Target, the colicin M immunity protein: MLLFFSGSEDKGPACYQVSDEQARTFVKNDYLQRMKRWDNDVQLLGTEIPKITWEKIERSLTDVEDEKTLLVPFKAEGPEGKRMYYGMYHCEEGYVEYAND

Starting nanobody, numbered sequentially along its chain: QWQLVESGGGLVQAGGSLRLSCTASGFTLSDFMVGWYRQTAGNEREWVAFITTGGKTFYADSVEGRFTISRDNAKNTVYLQMNSLKPEDTAVYYCAAYLLDSGGGTSPSYWGQGTPVTVSS

Co-folded model of the target and the binder:
Amino acid sequence: MLLFFSGSEDKGPACYQVSDEQARTFVKNDYLQRMKRWDNDVQLLGTEIPKITWEKIERSLTDVEDEKTLLVPFKAEGPEGKRMYYGMYHCEEGYVEYAND
Amino acid sequence: QWQLVESGGGLVQAGGSLRLSCTASGFTLSDFMVGWYRQTAGNEREWVAFITTGGKTFYADSVEGRFTISRDNAKNTVYLQMNSLKPEDTAVYYCAAYLLDSGGGTSPSYWGQGTPVTVSS
């Protein structure tokens, strides 16, 4: 059995280097790819390509360089329903975690 | 049975404070992100705050600077400290626990039953 080691650290940008538009693009691309595997979400919305409406991204005003995660809220709407999502974008690590209500 | 139980709600005057608790039984809350939501009759549930497993916090604009979410993993509990309460904060408050690595989607694994908060003017 082969052990695989990451030999170099490929980090994405720091959160203060990411514009709101860039964060939303990252989250949208990640969400649309991953939500296809969330059978309950697809059934709720009635589509694998819902319409996305963005909410405000909150950012630290005082500890800008310490901010490692952006909260990117959005609504997804399809022909059968809508759902509010909270995308937690880990900027340097390059992944998103999702919660919904 | 696995459950979340909210407590600490009640009647308070505007400008007052309450601390809500969300305690898990039957599972280890430290493995979960926890959110607080609130709801008034006839309205959609409104997000209030999140705390991640690593302790990062997020707040809705309407509560930023007045509410503080925290966790005490030894007590299997998440708190919502609500200061400078306004009549607009009157709602039933719910906590929800999210398992980050579940294969089942993004919905909460557990919801609490809710604790009512009334802020009188």

All structures and mutational effects here were predicted by computation, and none was measured in an experiment.

The first candidate was F58V/Y98W. In the starting binder, Phe58 of CDR2 rested on target Thr69 and Leu71, while Tyr98 of CDR3 lay against target Ala99 and Asn100, hydrogen bonding to the latter's backbone. Predicted affinity decreased sharply, and the starting design remained the running best. No reliable complex emerged. Valine may have been too small or tryptophan too bulky, but the pairing could not separate the two.

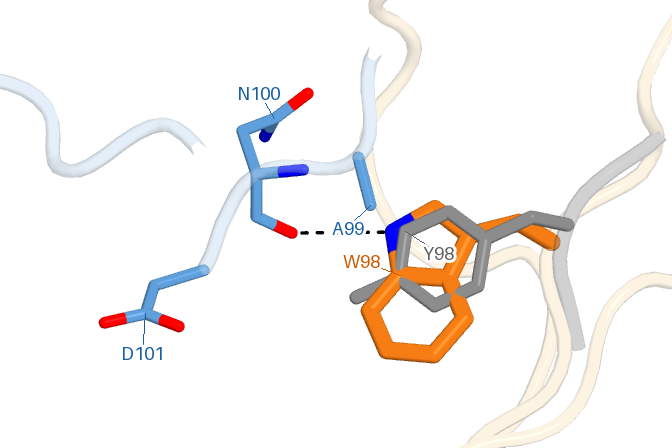
Y98W near target Ala99, Asn100 and Asp101, with the old side chain gray, the new one orange and target residues blue. Throughout, dashed lines are the polar contacts of just the one model drawn; the description keeps to bonds found in a majority of the models.

F50I/L100Y changed binder Phe50, which touched target Leu71, Tyr86 and Ala99, and binder Leu100, which met target Glu97. The result was a large decrease in predicted affinity, with no trustworthy binding geometry. Isoleucine perhaps could not cover the nonpolar patch as a flat ring did, though tyrosine might also have fitted poorly.

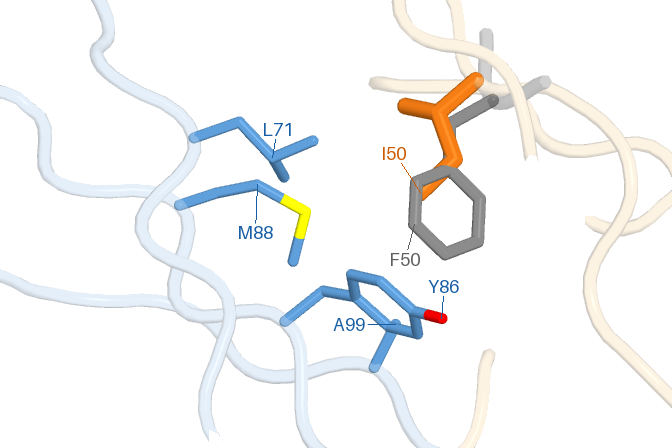
F50I beside target Leu71, Tyr86, Met88 and Ala99.

F50W/G105I enlarged the same Phe50 ring and added a side chain at CDR3 Gly105, which had only grazed target Trp38. Predicted affinity again fell steeply, and the binder could not be placed with confidence. Crowding at position 50 or reduced loop flexibility were both plausible causes.

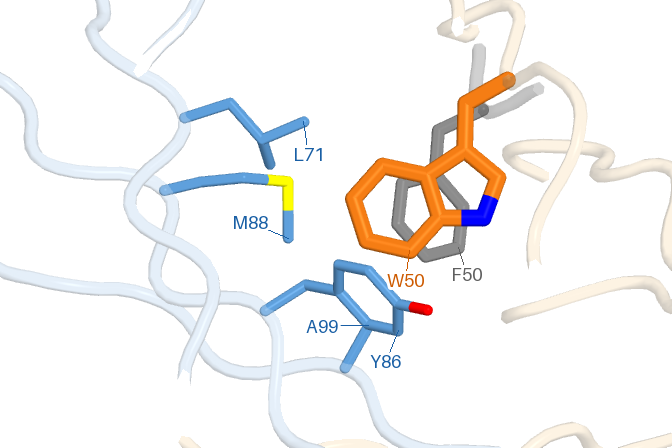
F50W beside target Leu71, Tyr86, Met88 and Ala99.

G105E/S107L altered the lightly engaged Gly105 along with binder Ser107, a hydrogen-bond partner of target Arg83 and Asn100. Predicted affinity increased, and this candidate became the running best. Glu105 formed a salt bridge with target Arg37, while Leu107 found no lasting partner. The binder shifted, bringing its Phe50 and Thr52 onto target Met88 and its Met33 onto target Ala99, while its Asp61 lost a salt bridge to target Lys56. The new charge pair and broader packing probably outweighed the lost bonds.

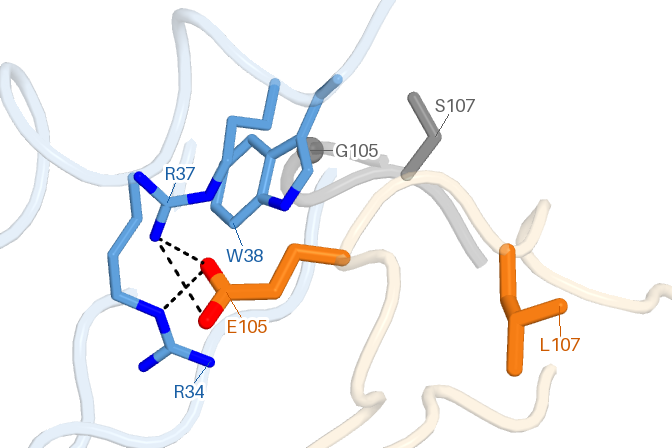
G105E/S107L with target Arg34, Arg37 and Trp38, the old binder overlaid on the new pose.

F50S/L100N put polar residues at binder Phe50, now also on target Met88, and binder Leu100, which contacted target Tyr95 and Glu97 and bonded through its backbone to target Arg34. Predicted affinity decreased greatly. There was no dependable structure to inspect, but removing two hydrophobic side chains likely cost buried surface.

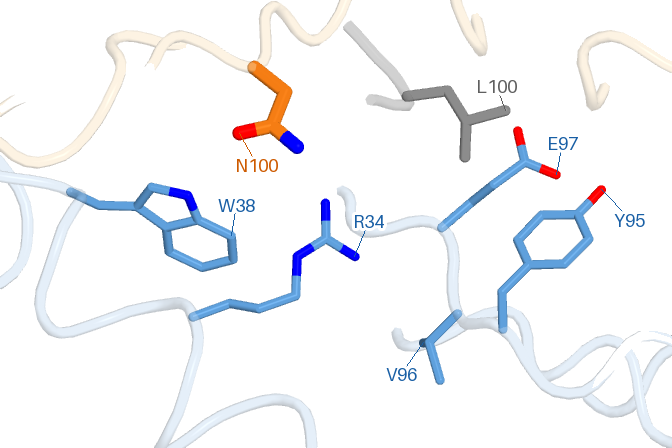
L100N with target Arg34, Trp38, Tyr95 and Glu97, the variant overlaid on the earlier pose.

In T52N/D101F, the binder residues replaced were Thr52, which leaned on target Met88, and Asp101, which just reached target Arg34. A steep drop in predicted affinity followed, and the binding mode was unresolved. Asparagine may have suited the methionine less well than threonine did, although these sparse contacts did not explain so large a loss.

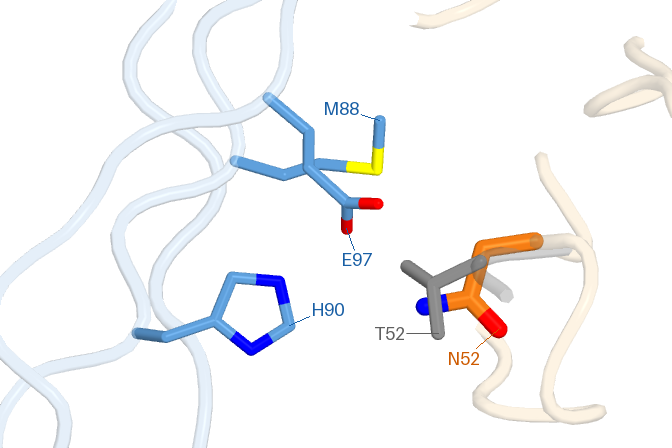
T52N near target Met88, His90 and Glu97.

Y98H/E105G exchanged binder Tyr98, still against target Ala99 and Asn100, and removed the glutamate paired with target Arg37. Predicted affinity decreased. In a shifted pose, His98 kept the backbone hydrogen bond but packed only against Ala99, Gly105 merely brushed target Trp38, and binder Tyr37 lost its hold on target Asn100 and Asp101. Binder Asp61 regained its salt bridge, apparently too little to offset the thinner packing and the missing Arg37 pair.

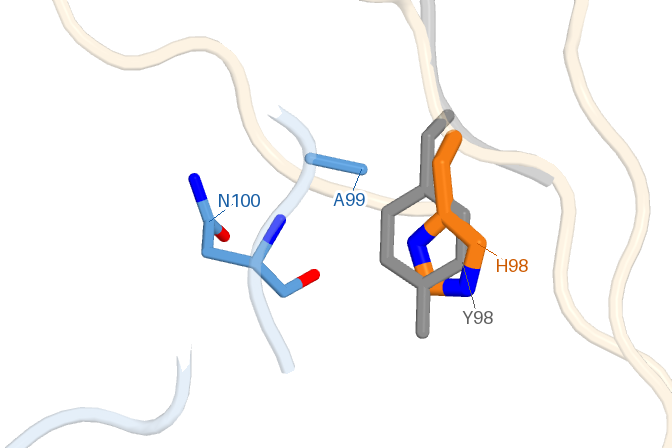
Y98H with target Ala99 and Asn100, the old binder overlaid on the new pose.

F58Y/E105Y placed tyrosines at binder Phe58, then covering target Thr69, Leu70, Leu71 and Met88, and at Glu105, the partner of target Arg37. Predicted affinity went down sharply, and no credible pose was found. An added hydroxyl on a largely nonpolar patch, the removed charge, or both may have been responsible.

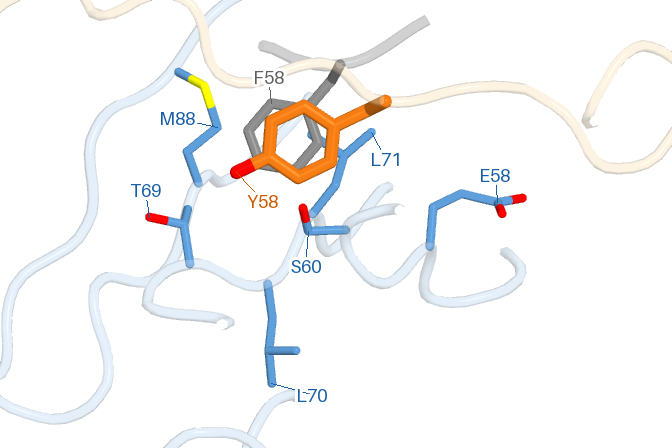
F58Y among target Thr69, Leu70, Leu71 and Met88.

M33L/K56N involved CDR1 Met33, seated on target Met88 and Ala99, and CDR2 Lys56, which scarcely reached target Thr69. Predicted affinity rose, and both mutations joined G105E/S107L in the running best. Leu33 retained both of methionine's partners, while Asn56 packed against Thr69 and hydrogen bonded to it. A short amide plausibly matched that hydroxyl better than a long lysine, though the less flexible leucine could also have helped.

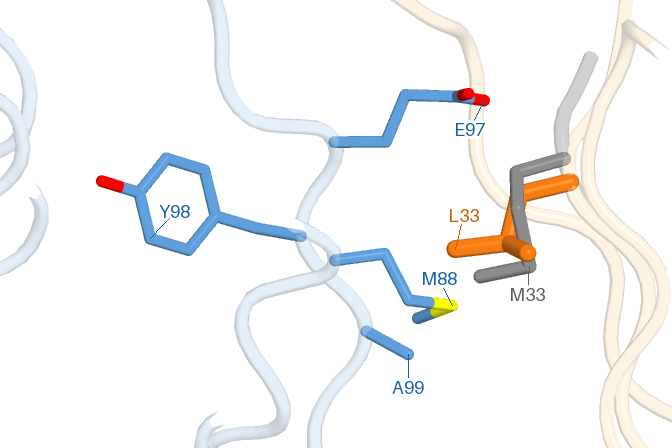
M33L against target Met88, Glu97, Tyr98 and Ala99.

Y98S/T106H shortened binder Tyr98, with its packing and backbone bond at target Asn100, and replaced binder Thr106, which touched target Asn40. This lowered predicted affinity. Ser98 reached only target Ala99, and His106 settled on target Trp38, which binder Leu107 no longer contacted. Neither Ser98 nor binder Tyr37 bonded to the Asn100 backbone, a likely source of the decrease.

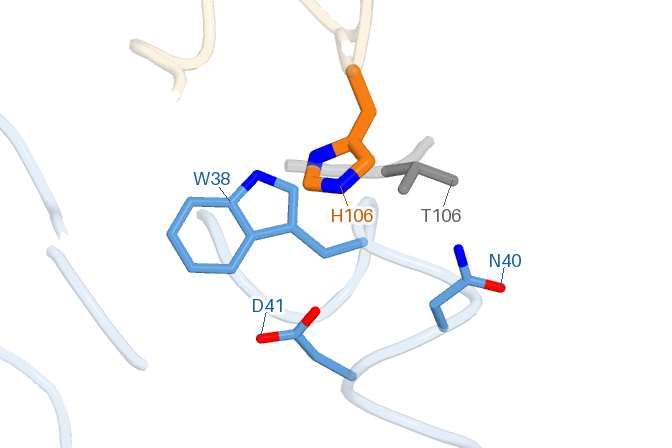
T106H near target Trp38, Asn40 and Asp41.

E105G/L107G removed two CDR3 side chains. In the running best, Glu105 now shared a backbone hydrogen bond with target Asp39, despite their like charges, and Leu107 lay on target Trp38. Predicted affinity decreased. Both glycines made only glancing contacts, and binder Thr52 came away from target Met88. Lost packing and a floppier loop offered a reasonable explanation.

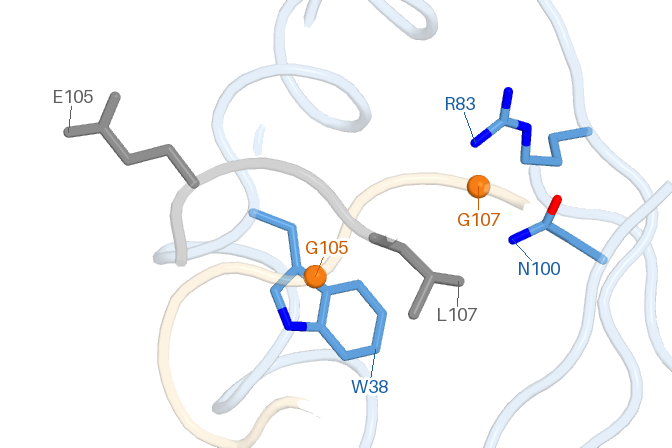
E105G/L107G with target Trp38, Arg83 and Asn100, the old binder overlaid on the new pose.

T53R/P108A changed CDR2 Thr53, which hydrogen bonded to target Glu97 through both backbone and side chain, and CDR3 Pro108, which had no consistent target contact. An increase in predicted affinity made this the running best. Arg53 preserved the backbone bond and formed a salt bridge with Glu97, while Ala108 stayed unengaged. Charge pairing was the more evident explanation, although an indirect effect of removing proline could not be excluded.

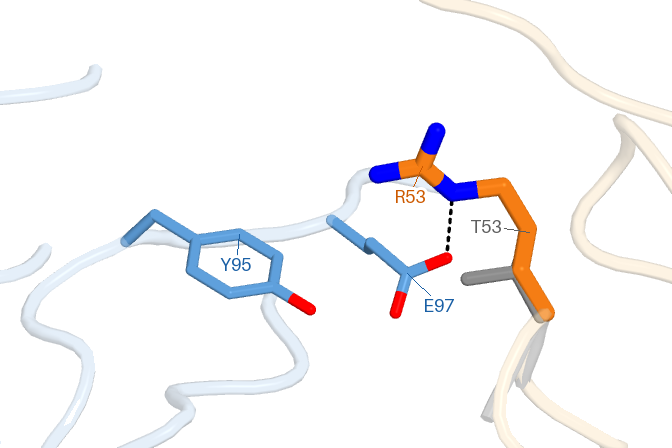
T53R beside target Tyr95 and Glu97.

G104R/E105F replaced binder Gly104, whose backbone bonded to target Trp38, and binder Glu105, by then only skimming target Arg37, Trp38 and Asp39. Predicted affinity declined. Phe105 gained packing against target Arg34 and Trp38, but Arg104 lost the backbone bond, as did binder Arg53 at target Glu97. Glycine may have permitted a loop shape that arginine could not readily adopt.

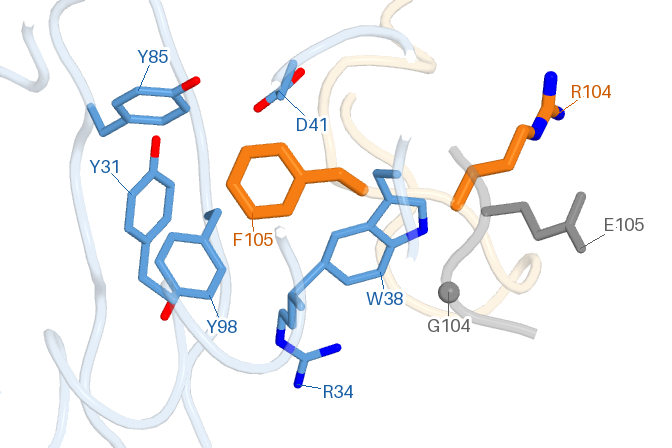
G104R/E105F with target Arg34, Trp38 and their neighbours, the old binder overlaid on the new pose.

E105R/T106F mutated binder Glu105 and Thr106, both in faint contact with target Arg37 and Trp38. Predicted affinity decreased by a wide margin, leaving no reliable model of the complex. The old contacts said little about why, though an arginine near target Arg34 and Arg37 could have been repelled.

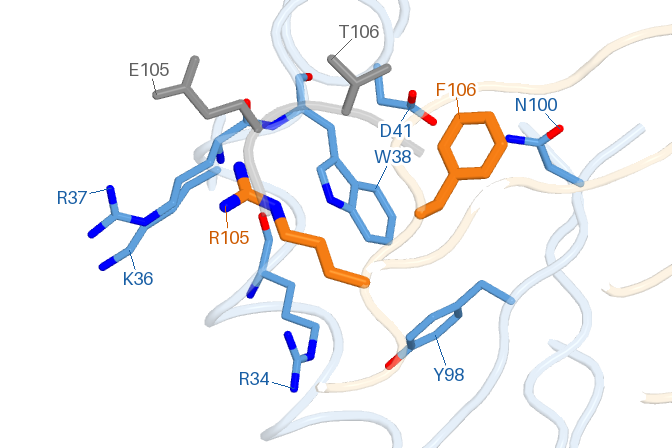
E105R/T106F with target Arg34, Arg37 and Trp38, the variant overlaid on the earlier pose.

R53K/Y98K introduced lysines at binder Arg53, paired with target Glu97, and binder Tyr98, lying along target Ala99 and Asn100. The decrease in predicted affinity was large. The binder moved, Lys53 had no stable partner, and binder Leu33 lost target Glu97, Tyr98 and Ala99. Lys98 still touched Ala99 and bonded to the Asn100 backbone, and new contacts elsewhere did not compensate. Positive charge alone seemed insufficient at position 53, unless losing the ring at 98 drove the movement.

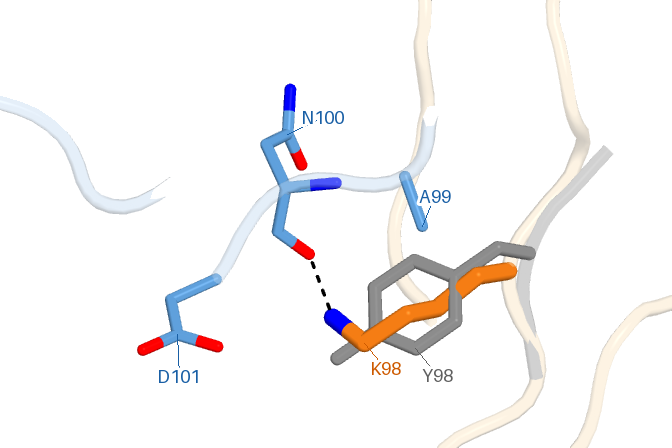
Y98K with target Ala99, Asn100 and Asp101, the old binder overlaid on the new pose.

F58Y/E105L changed binder Phe58, on target Thr69, Leu70, Leu71 and Met88, and the loosely engaged Glu105. Predicted affinity dropped steeply. Tyr58 hydrogen bonded to Thr69 and reached target Ser60 but left Leu70 and Met88, while Leu105 met target Arg34 and Trp38. As the pose shifted, binder Leu33 and Thr52 lost packing. Both candidates containing F58Y had fared badly, suggesting that the hydroxyl drew the ring off its patch, but both had also replaced Glu105.

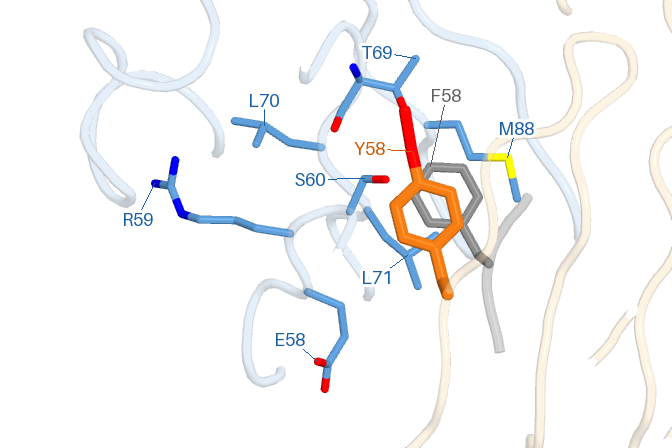
F58Y among target Ser60, Thr69, Leu70, Leu71 and Met88.

The best design overall carried M33L/T53R/K56N/G105E/S107L/P108A, and its predicted affinity was far above that of the start, with a confidently modelled interface.

Its sequence: QWQLVESGGGLVQAGGSLRLSCTASGFTLSDFLVGWYRQTAGNEREWVAFITRGGNTFYADSVEGRFTISRDNAKNTVYLQMNSLKPEDTAVYYCAAYLLDSGGETLASYWGQGTPVTVSS

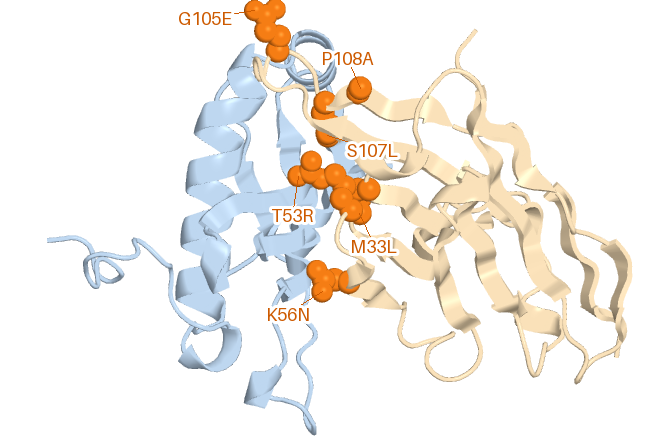
The whole final complex, with the target pale blue, the binder pale orange and side chains that differ from the start as orange spheres.

The predictions favored a binder that covered the target's nonpolar Leu71, Tyr86, Met88 and Ala99 with Trp47, phenylalanines at 50 and 58, and a hydrophobic residue such as leucine at 33, with Thr52 alongside. They also favored binder tyrosines at 37 and 98 bonding to the target's Asn100 backbone. Around this core, the preferred design offered arginine at 53 to target Glu97 and asparagine at 56 to target Thr69, and held target Trp38 with Leu100, Leu107 and the Gly104 backbone. Glutamate remained preferred at binder position 105, although its salt bridge did not persist.

The predictions disfavored candidates that replaced the binder's rings at 50, 58 or 98, stripped CDR3 side chains back to glycine, or put large hydrophobic or basic residues at 104 to 106. Because mutations always came in pairs, these preferences at single positions remained inferences.